Q: What is the target, and where does the antibody sit?

A: It is a methyltransferase from Anaerolineae, possibly just one domain. The site spans an arginine-rich helical surface and neighbouring loops. All structures and effects of sequence changes here are computed, not measured.

Q: The target sequence is: MADSTLKNGTSEHRRTFDARVYDLCRLIPVGRVTTYGWIAAAIDPPVGMEPFAFERIKPRWVGYALARCPGDVPWQRVINRQGGLSLKPGHEHQRALLEDEGVVFETSGRVNLERFGWKPNDA

The starting antibody Fv, numbered sequentially along each chain, is: VH: QVQLQQPGAELVKPGASVKMSCKASGYTFTSYAITWVKQRPGQGLEWIGDIITVAGYTNYNEKFKSKATLTVDTSSSTAYMQLRSLTSEDSAVYYCARGYYDSDDFDFSMDYWGQGTSVTVSS VL: DIVLTQSPVSLAVSLGQRATISCRASESNLNIFFSQLYWYQQKPGQAPKLLIYRVDDLQSGIPARFSGSGSRTDFTLTIHPVEADDVATYYCQQTWDPTWTFGGGTKLEIK

Folding the sequences together gives this model.
Amino acid sequence: MADSTLKNGTSEHRRTFDARVYDLCRLIPVGRVTTYGWIAAAIDPPVGMEPFAFERIKPRWVGYALARCPGDVPWQRVINRQGGLSLKPGHEHQRALLEDEGVVFETSGRVNLERFGWKPNDA
Amino acid sequence: QVQLQQPGAELVKPGASVKMSCKASGYTFTSYAITWVKQRPGQGLEWIGDIITVAGYTNYNEKFKSKATLTVDTSSSTAYMQLRSLTSEDSAVYYCARGYYDSDDFDFSMDYWGQGTSVTVSS
Amino acid sequence: DIVLTQSPVSLAVSLGQRATISCRASESNLNIFFSQLYWYQQKPGQAPKLLIYRVDDLQSGIPARFSGSGSRTDFTLTIHPVEADDVATYYCQQTWDPTWTFGGGTKLEIK
């Protein structure tokens, strides 16, 4: 095997992971939301990573991927597992984008995931 | 009463290794990460890395990846950091801190700190 | 890596007055910004102590005279009113990049 395929394995796993995050996010329908954990659950562990460790780290990696996402990725449709917005100080912008899509926020500032939630691979 | 106990001082010779402990008490050890931070005399703080205690998964600052090894013993609620190939540049106080770990809200704050281990590399 | 530049490097403030500490990030490639900025206090001879998490959330047990604010690359720690117990060095920290970094610190003294 070539040394070039092994010299940056962590970076290669990260780029592959990020691409899958972006592809899954592009599938979220207008007016629906998903969670960092639901996106992460649809992504297989990189080769060589212990599955239990991957389950604990992969929502962290989803967040890092979204922070640097391409402009066509609907990052606004990804929220936390309690239905809340994770972005500060940008959460008013995210909320405005979701409200324009027809998402309704409860008085708590949270979105009802039973009503608006979307899981990858369930669509 | 969250506590992280660290040995106060280590005097070591250039080229040697040192392994220092961080003993946690007063909380569920496997529910948090342990984060390690370096502070040279009169200088600021540098992140070395963290370890997700339940899985033993490590995240390193690339600068320290060849210098430090982070491990845990969950049965004794103790985290360890080994520094190798010591030079005078490694003389510093090394803190362990409890890493709050909320990947949904991306809160990785260090909410409780040990008192630090002062490492002196004598030439 | 993200460089966090704190200003001023040091300041002296009279008791009861307002101290304002700035933290500016060198980030240049984020499309969106997560709330992953923190403030720590380090008193002489002591370990750092968490004051503010997620830009503006006050850590349990920290007096309300500490507050945080900011957006994108510009963040502020405000102490009002300043008390003698506040003599310390203050650090900002970010975790929105996989390599976590701290600011260089700001030393607060009583005038």

Is the effect of heavy-chain Ile52Met with light-chain Trp100Gln on affinity positive, negative, or null?

A: Negative, by prediction. Ile52, in CDR-H2, rests against target Ile57, whereas methionine only grazes target Arg60. Trp100, in CDR-L3, lies against Arg60 and hydrogen-bonds to target Tyr64; glutamine loses that bond and hardly reaches Arg60. Either loss could be responsible.

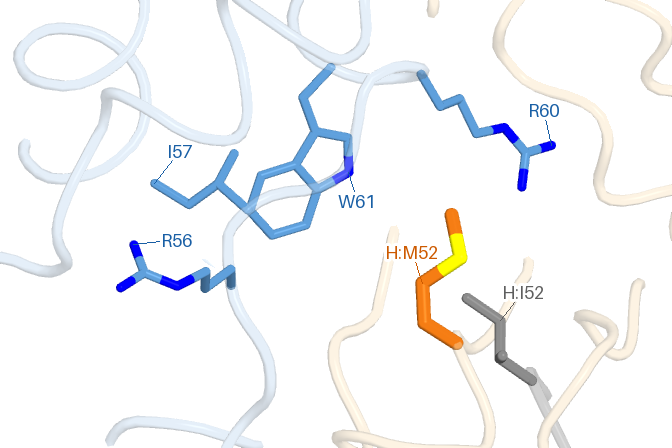
Heavy-chain Ile52Met near target Ile57 and Arg60, with the old side chain gray, the new one orange and target residues blue. The close-ups each come from a single predicted structure, whose polar contacts are dashed; some don't hold up in repeat predictions, and the text doesn't count them.

Q: Would heavy-chain Asp105Thr with light-chain Arg54Trp/Trp100Lys hurt binding?

A: Yes, it's predicted to hurt badly. Asp105 is marginal in the incumbent, the best design so far, but Arg54 hydrogen-bonds to the backbone of target Ser86, and Trp100 engages Arg60 and Tyr64. The candidate has no reliable placement, so its contacts are unknown. Lysine beside Arg60 might be repelled, but no replacement can be singled out.

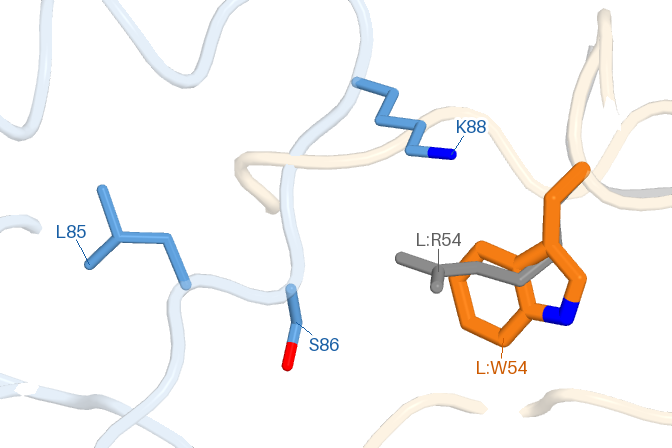
Light-chain Arg54Trp, laid onto the incumbent's pose, near target Ser86 and Lys88.

Q: Tell me whether light-chain Leu30Trp/Ser35Asp affects binding.

A: It seems to: modelled binding weakens. In CDR-L1, Leu30 sits against target Ala67 and Arg68, while the bulkier tryptophan finds no lasting contact. Aspartate keeps one of Ser35's links to the target's Lys88 backbone but loses the backbone-to-backbone bond and the packing against that lysine.

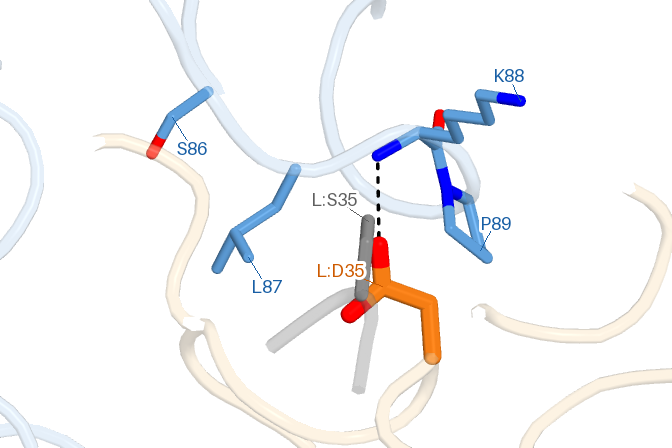
Light-chain Ser35Asp beside target Leu87 and Lys88.

Q: Is heavy-chain Phe108Leu positive, negative, or null for affinity?

A: Positive, as predicted, and it becomes the incumbent. Both side chains lie against target Arg60 from CDR-H3. Elsewhere, heavy-chain Ile52 reaches target Arg56, and heavy-chain Tyr57 and Thr58 gain hydrogen bonds to target Asn8, though light-chain Trp100 slips off Arg60. The smaller residue may let the loops settle differently.

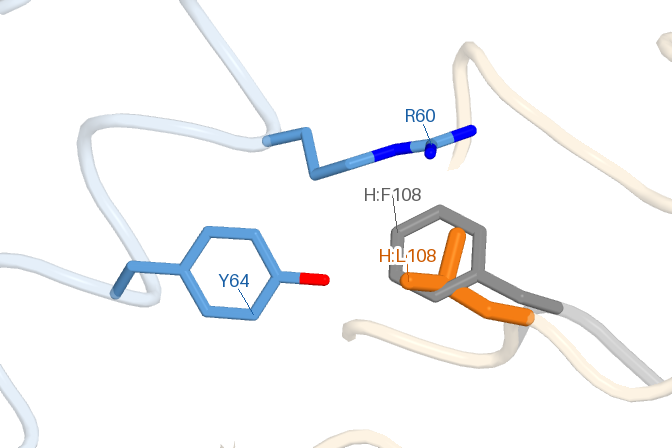
Heavy-chain Phe108Leu near target Arg60 and Tyr64.

Q: Would heavy-chain Tyr101Glu with light-chain Trp96Phe hurt?

A: No, it should help, actually, and both are carried forward. Tyr101 leans on target Arg56, whereas glutamate forms a salt bridge with it, suiting this positive surface. In CDR-L3, phenylalanine nestles against target Tyr64, Ala67 and Arg68, where tryptophan makes only glancing contact. Either or both could supply the gain.

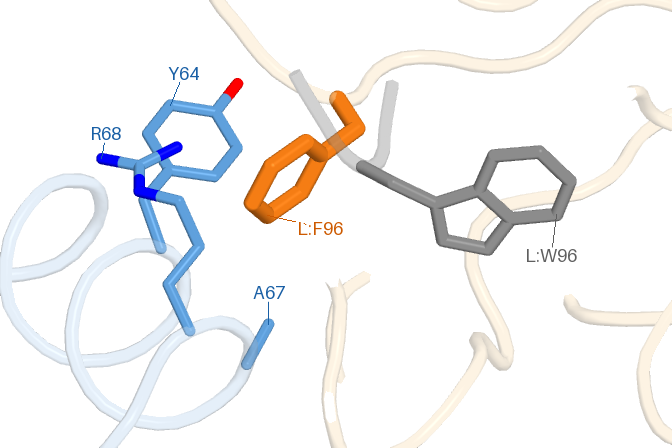
Light-chain Trp96Phe beside target Tyr64, Ala67 and Arg68.

Q: Tell me whether heavy-chain Ser103Asn/Leu108Tyr with light-chain Asn31Arg affects binding.

A: It seems to: predicted binding improves, making this the incumbent. Asn103 rests on target Pro59, giving up serine's hydrogen bonds to the Pro59 and Arg60 backbone. Tyr108 stays against Arg60, and Arg31 preserves asparagine's bonds to the backbone of target Ala67 and Cys69. These contacts don't explain the gain, though elsewhere light-chain Phe34 picks up target Ser86.

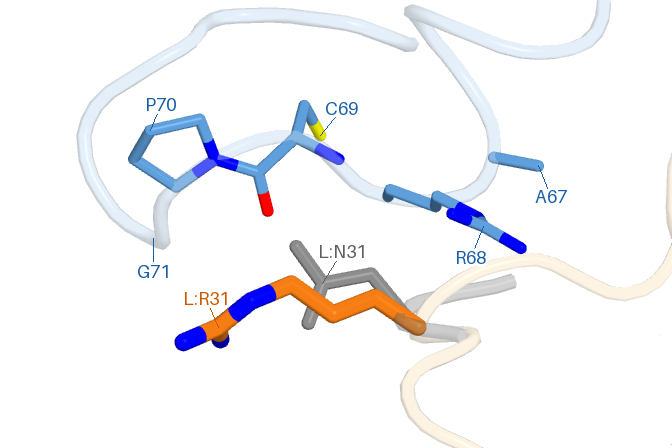
Light-chain Asn31Arg beside target Ala67 through Gly71.

Q: Is light-chain Ile32Val positive, negative, or null?

A: Null, in the prediction, so the incumbent stays. Valine keeps the backbone bond to target Ala67 and the hydrophobic contact with Ala67, Trp75 and Leu87. Isoleucine's extra carbon appears dispensable.

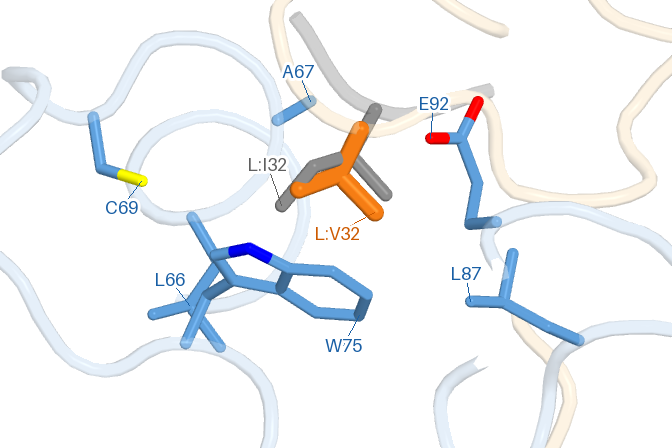
Light-chain Ile32Val among target Ala67, Trp75 and Leu87.

Q: Would light-chain Phe33Tyr/Asp97Met hurt?

A: No, likely no real effect on predicted binding. Either ring at 33 only brushes target Leu87. Methionine gives up Asp97's salt bridge with target Arg68 and merely skims Tyr64, so that bridge may contribute little.

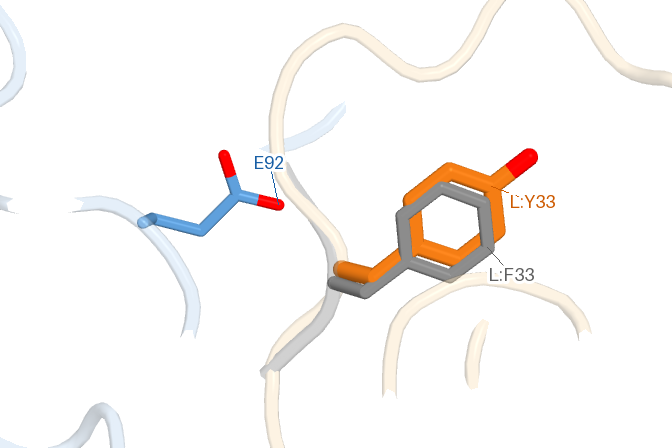
Light-chain Phe33Tyr near target Glu92.

Q: Tell me whether heavy-chain Gly56Ser affects binding.

A: It doesn't appear to in the model. Glycine has no consistent partner, and serine just reaches target Lys7, apparently too lightly to matter.

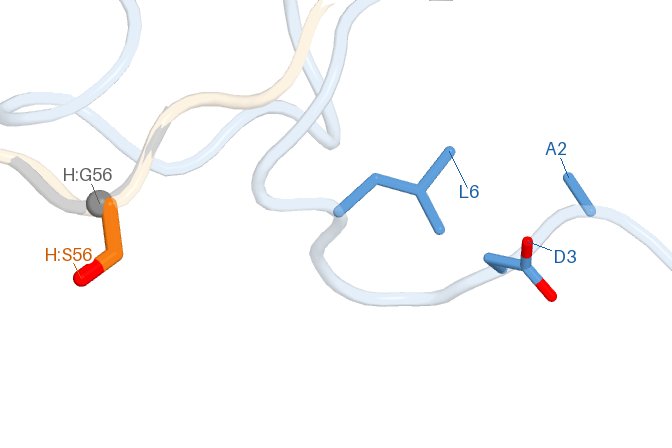
Heavy-chain Gly56Ser near target Ala2, Asp3 and Leu6.

Q: Is heavy-chain Ala55Gly positive, negative, or null?

A: Null, as computed. Alanine's methyl sits against target Phe52 and Arg56, and glycine leaves only faint contact. Heavy-chain Tyr57 gains contact with target Trp61, perhaps compensating.

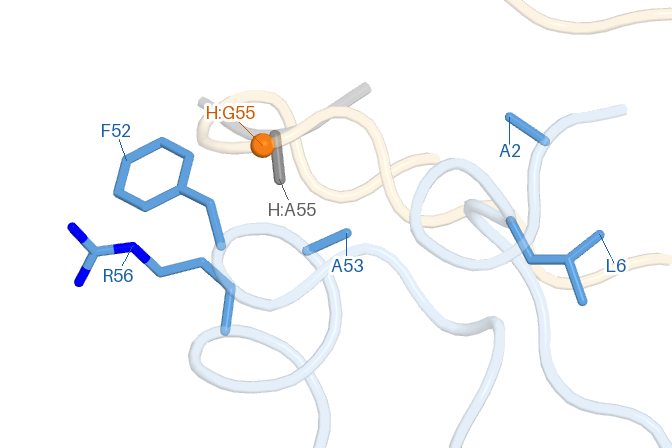
Heavy-chain Ala55Gly near target Phe52, Ala53 and Arg56.

Q: Would heavy-chain Asp104Asn hurt?

A: No, little change is expected. The salt bridge with target Arg81 goes, but asparagine still fits against Asn80 and Arg81, keeps the hydrogen bonds to Arg81 and Ser86, and adds one to target Gln82. Shape and hydrogen bonding may matter more here than charge.

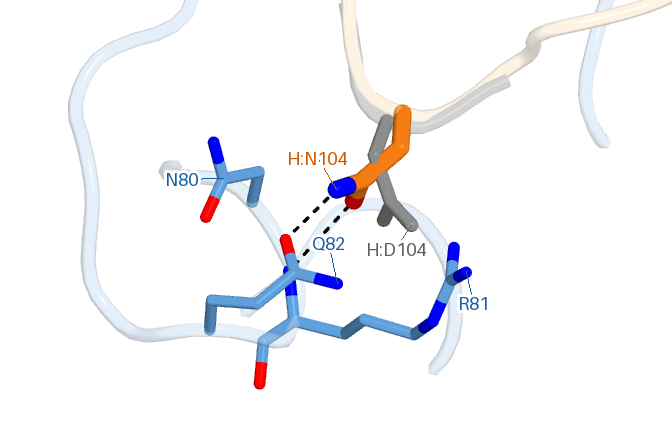
Heavy-chain Asp104Asn beside target Asn80, Arg81 and Gln82.

Q: Tell me whether light-chain Phe33Tyr/Arg54Lys affects binding.

A: It doesn't appear to, by prediction. Tyr33 is again peripheral. In CDR-L2, lysine loses Arg54's hydrogen bonds to target Ser86 and Lys88, but also its close approach to Lys88's positive charge. Those effects might cancel.

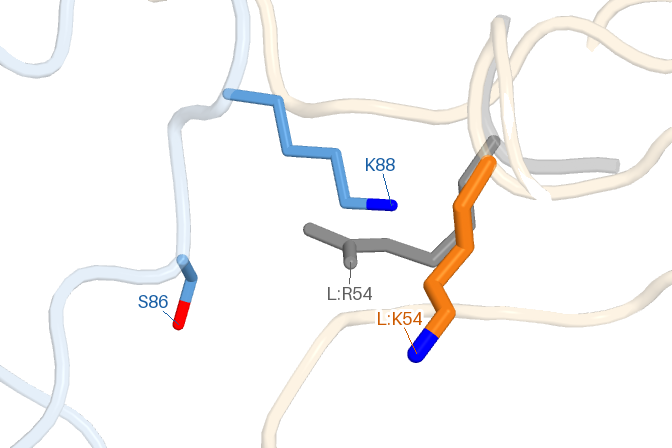
Light-chain Arg54Lys near target Ser86 and Lys88.

Q: Is heavy-chain Asp105His positive, negative, or null?

A: Predicted null. Both residues only skirt target Asn80, Leu85 and Ser86, which probably explains the tolerance.

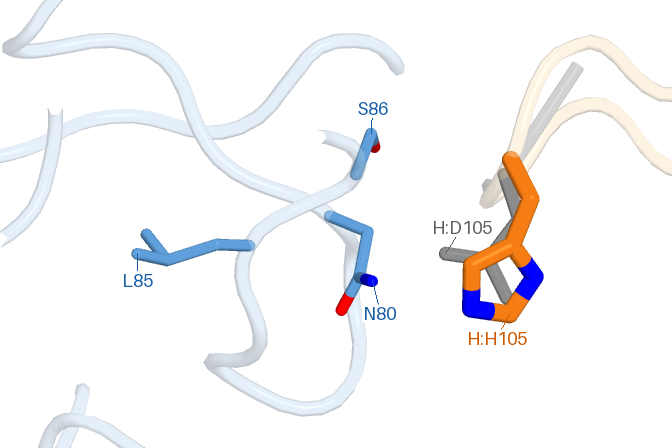
Heavy-chain Asp105His near target Asn80, Leu85 and Ser86.

Q: Would heavy-chain Glu101Gln/Asn103Leu with light-chain Phe34Trp hurt?

A: Yes, it's predicted to hurt. In the incumbent, Glu101's salt bridge is with target Arg60, and neutral glutamine cannot make it. Leucine loosens the contact with Pro59. Tryptophan keeps Phe34's contacts with target Tyr36, Ser86 and Leu87, trading Ala67 for Gly63 and Leu66. Heavy-chain Tyr57 and Thr58 also lose contacts around target Asn8. The lost charge is a plausible cause, but it isn't isolated.

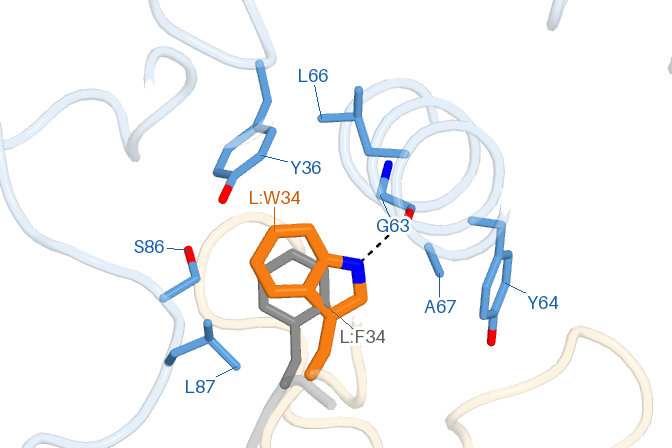
Light-chain Phe34Trp among target Tyr36, Gly63, Leu66, Ala67, Ser86 and Leu87.

Q: Tell me whether heavy-chain Ala55Tyr with light-chain Arg31Ile/Phe34Met affects binding.

A: It seems to: predicted binding weakens sharply, and the antibody shifts position. Tyr55 keeps alanine's partners and adds target Ala53. Ile31 retains the backbone bond to Ala67, but its nonpolar side chain cannot replace arginine's bond to Cys69. Met34 loses the ring's snug fit against Tyr36, Ala67, Ser86 and Leu87. Crowding at 55 or these light-chain losses could drive the decline.

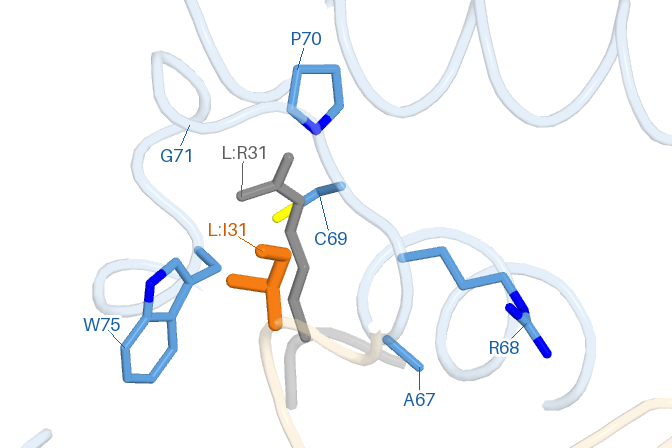
Light-chain Arg31Ile near target Ala67, Cys69 and Trp75.

Q: Which design comes out best?

A: The one with heavy-chain Tyr101Glu/Ser103Asn/Phe108Tyr and light-chain Asn31Arg/Trp96Phe. It is predicted to bind far better than the start, with a confidently modelled interface.

Its sequence is: VH: QVQLQQPGAELVKPGASVKMSCKASGYTFTSYAITWVKQRPGQGLEWIGDIITVAGYTNYNEKFKSKATLTVDTSSSTAYMQLRSLTSEDSAVYYCARGYEDNDDFDYSMDYWGQGTSVTVSS VL: DIVLTQSPVSLAVSLGQRATISCRASESNLRIFFSQLYWYQQKPGQAPKLLIYRVDDLQSGIPARFSGSGSRTDFTLTIHPVEADDVATYYCQQTFDPTWTFGGGTKLEIK

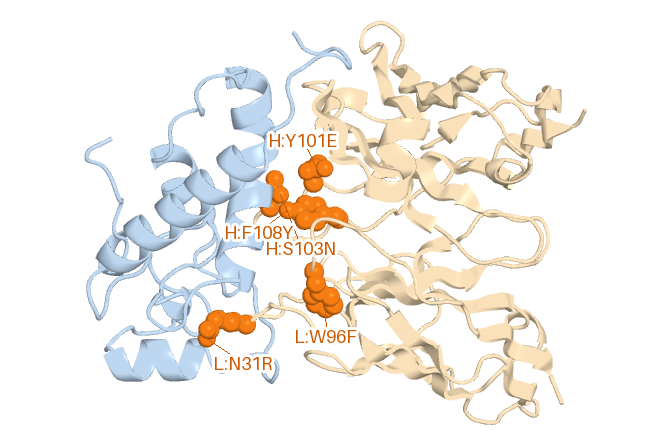
The whole final complex, with the target pale blue, the binder pale orange and side chains that differ from the start as orange spheres.

Q: What does this target want from a binder?

A: The predictions favor acidic and aromatic residues around target Arg60: heavy-chain Asp50 and Glu101 for salt bridges, and heavy-chain Tyr108 and light-chain Trp100 for packing, though leucine also serves at 108. Heavy-chain Ile52, Val54 and Tyr57 cover the target's helical patch from Phe52 to Ile57, and heavy-chain Phe106 meets target Tyr36.

On the light chain, they favor hydrophobic Leu30, Ile32 or Val32, and Phe34 around target Ala67, a hydrogen-bond donor at 31 for the Cys69 backbone, and acidic Asp56 and Asp57 facing target Lys88. Heavy-chain 56 and 105 and light-chain 33 tolerate the replacements tried, and the charges at heavy-chain 104 and light-chain 97 look optional.

They argue against replacing light-chain Trp100 or Phe34, neutralizing heavy-chain Glu101, or adding bulk at light-chain 30 or heavy-chain 55. Each warning is tentative, because it comes from candidates carrying several replacements at once.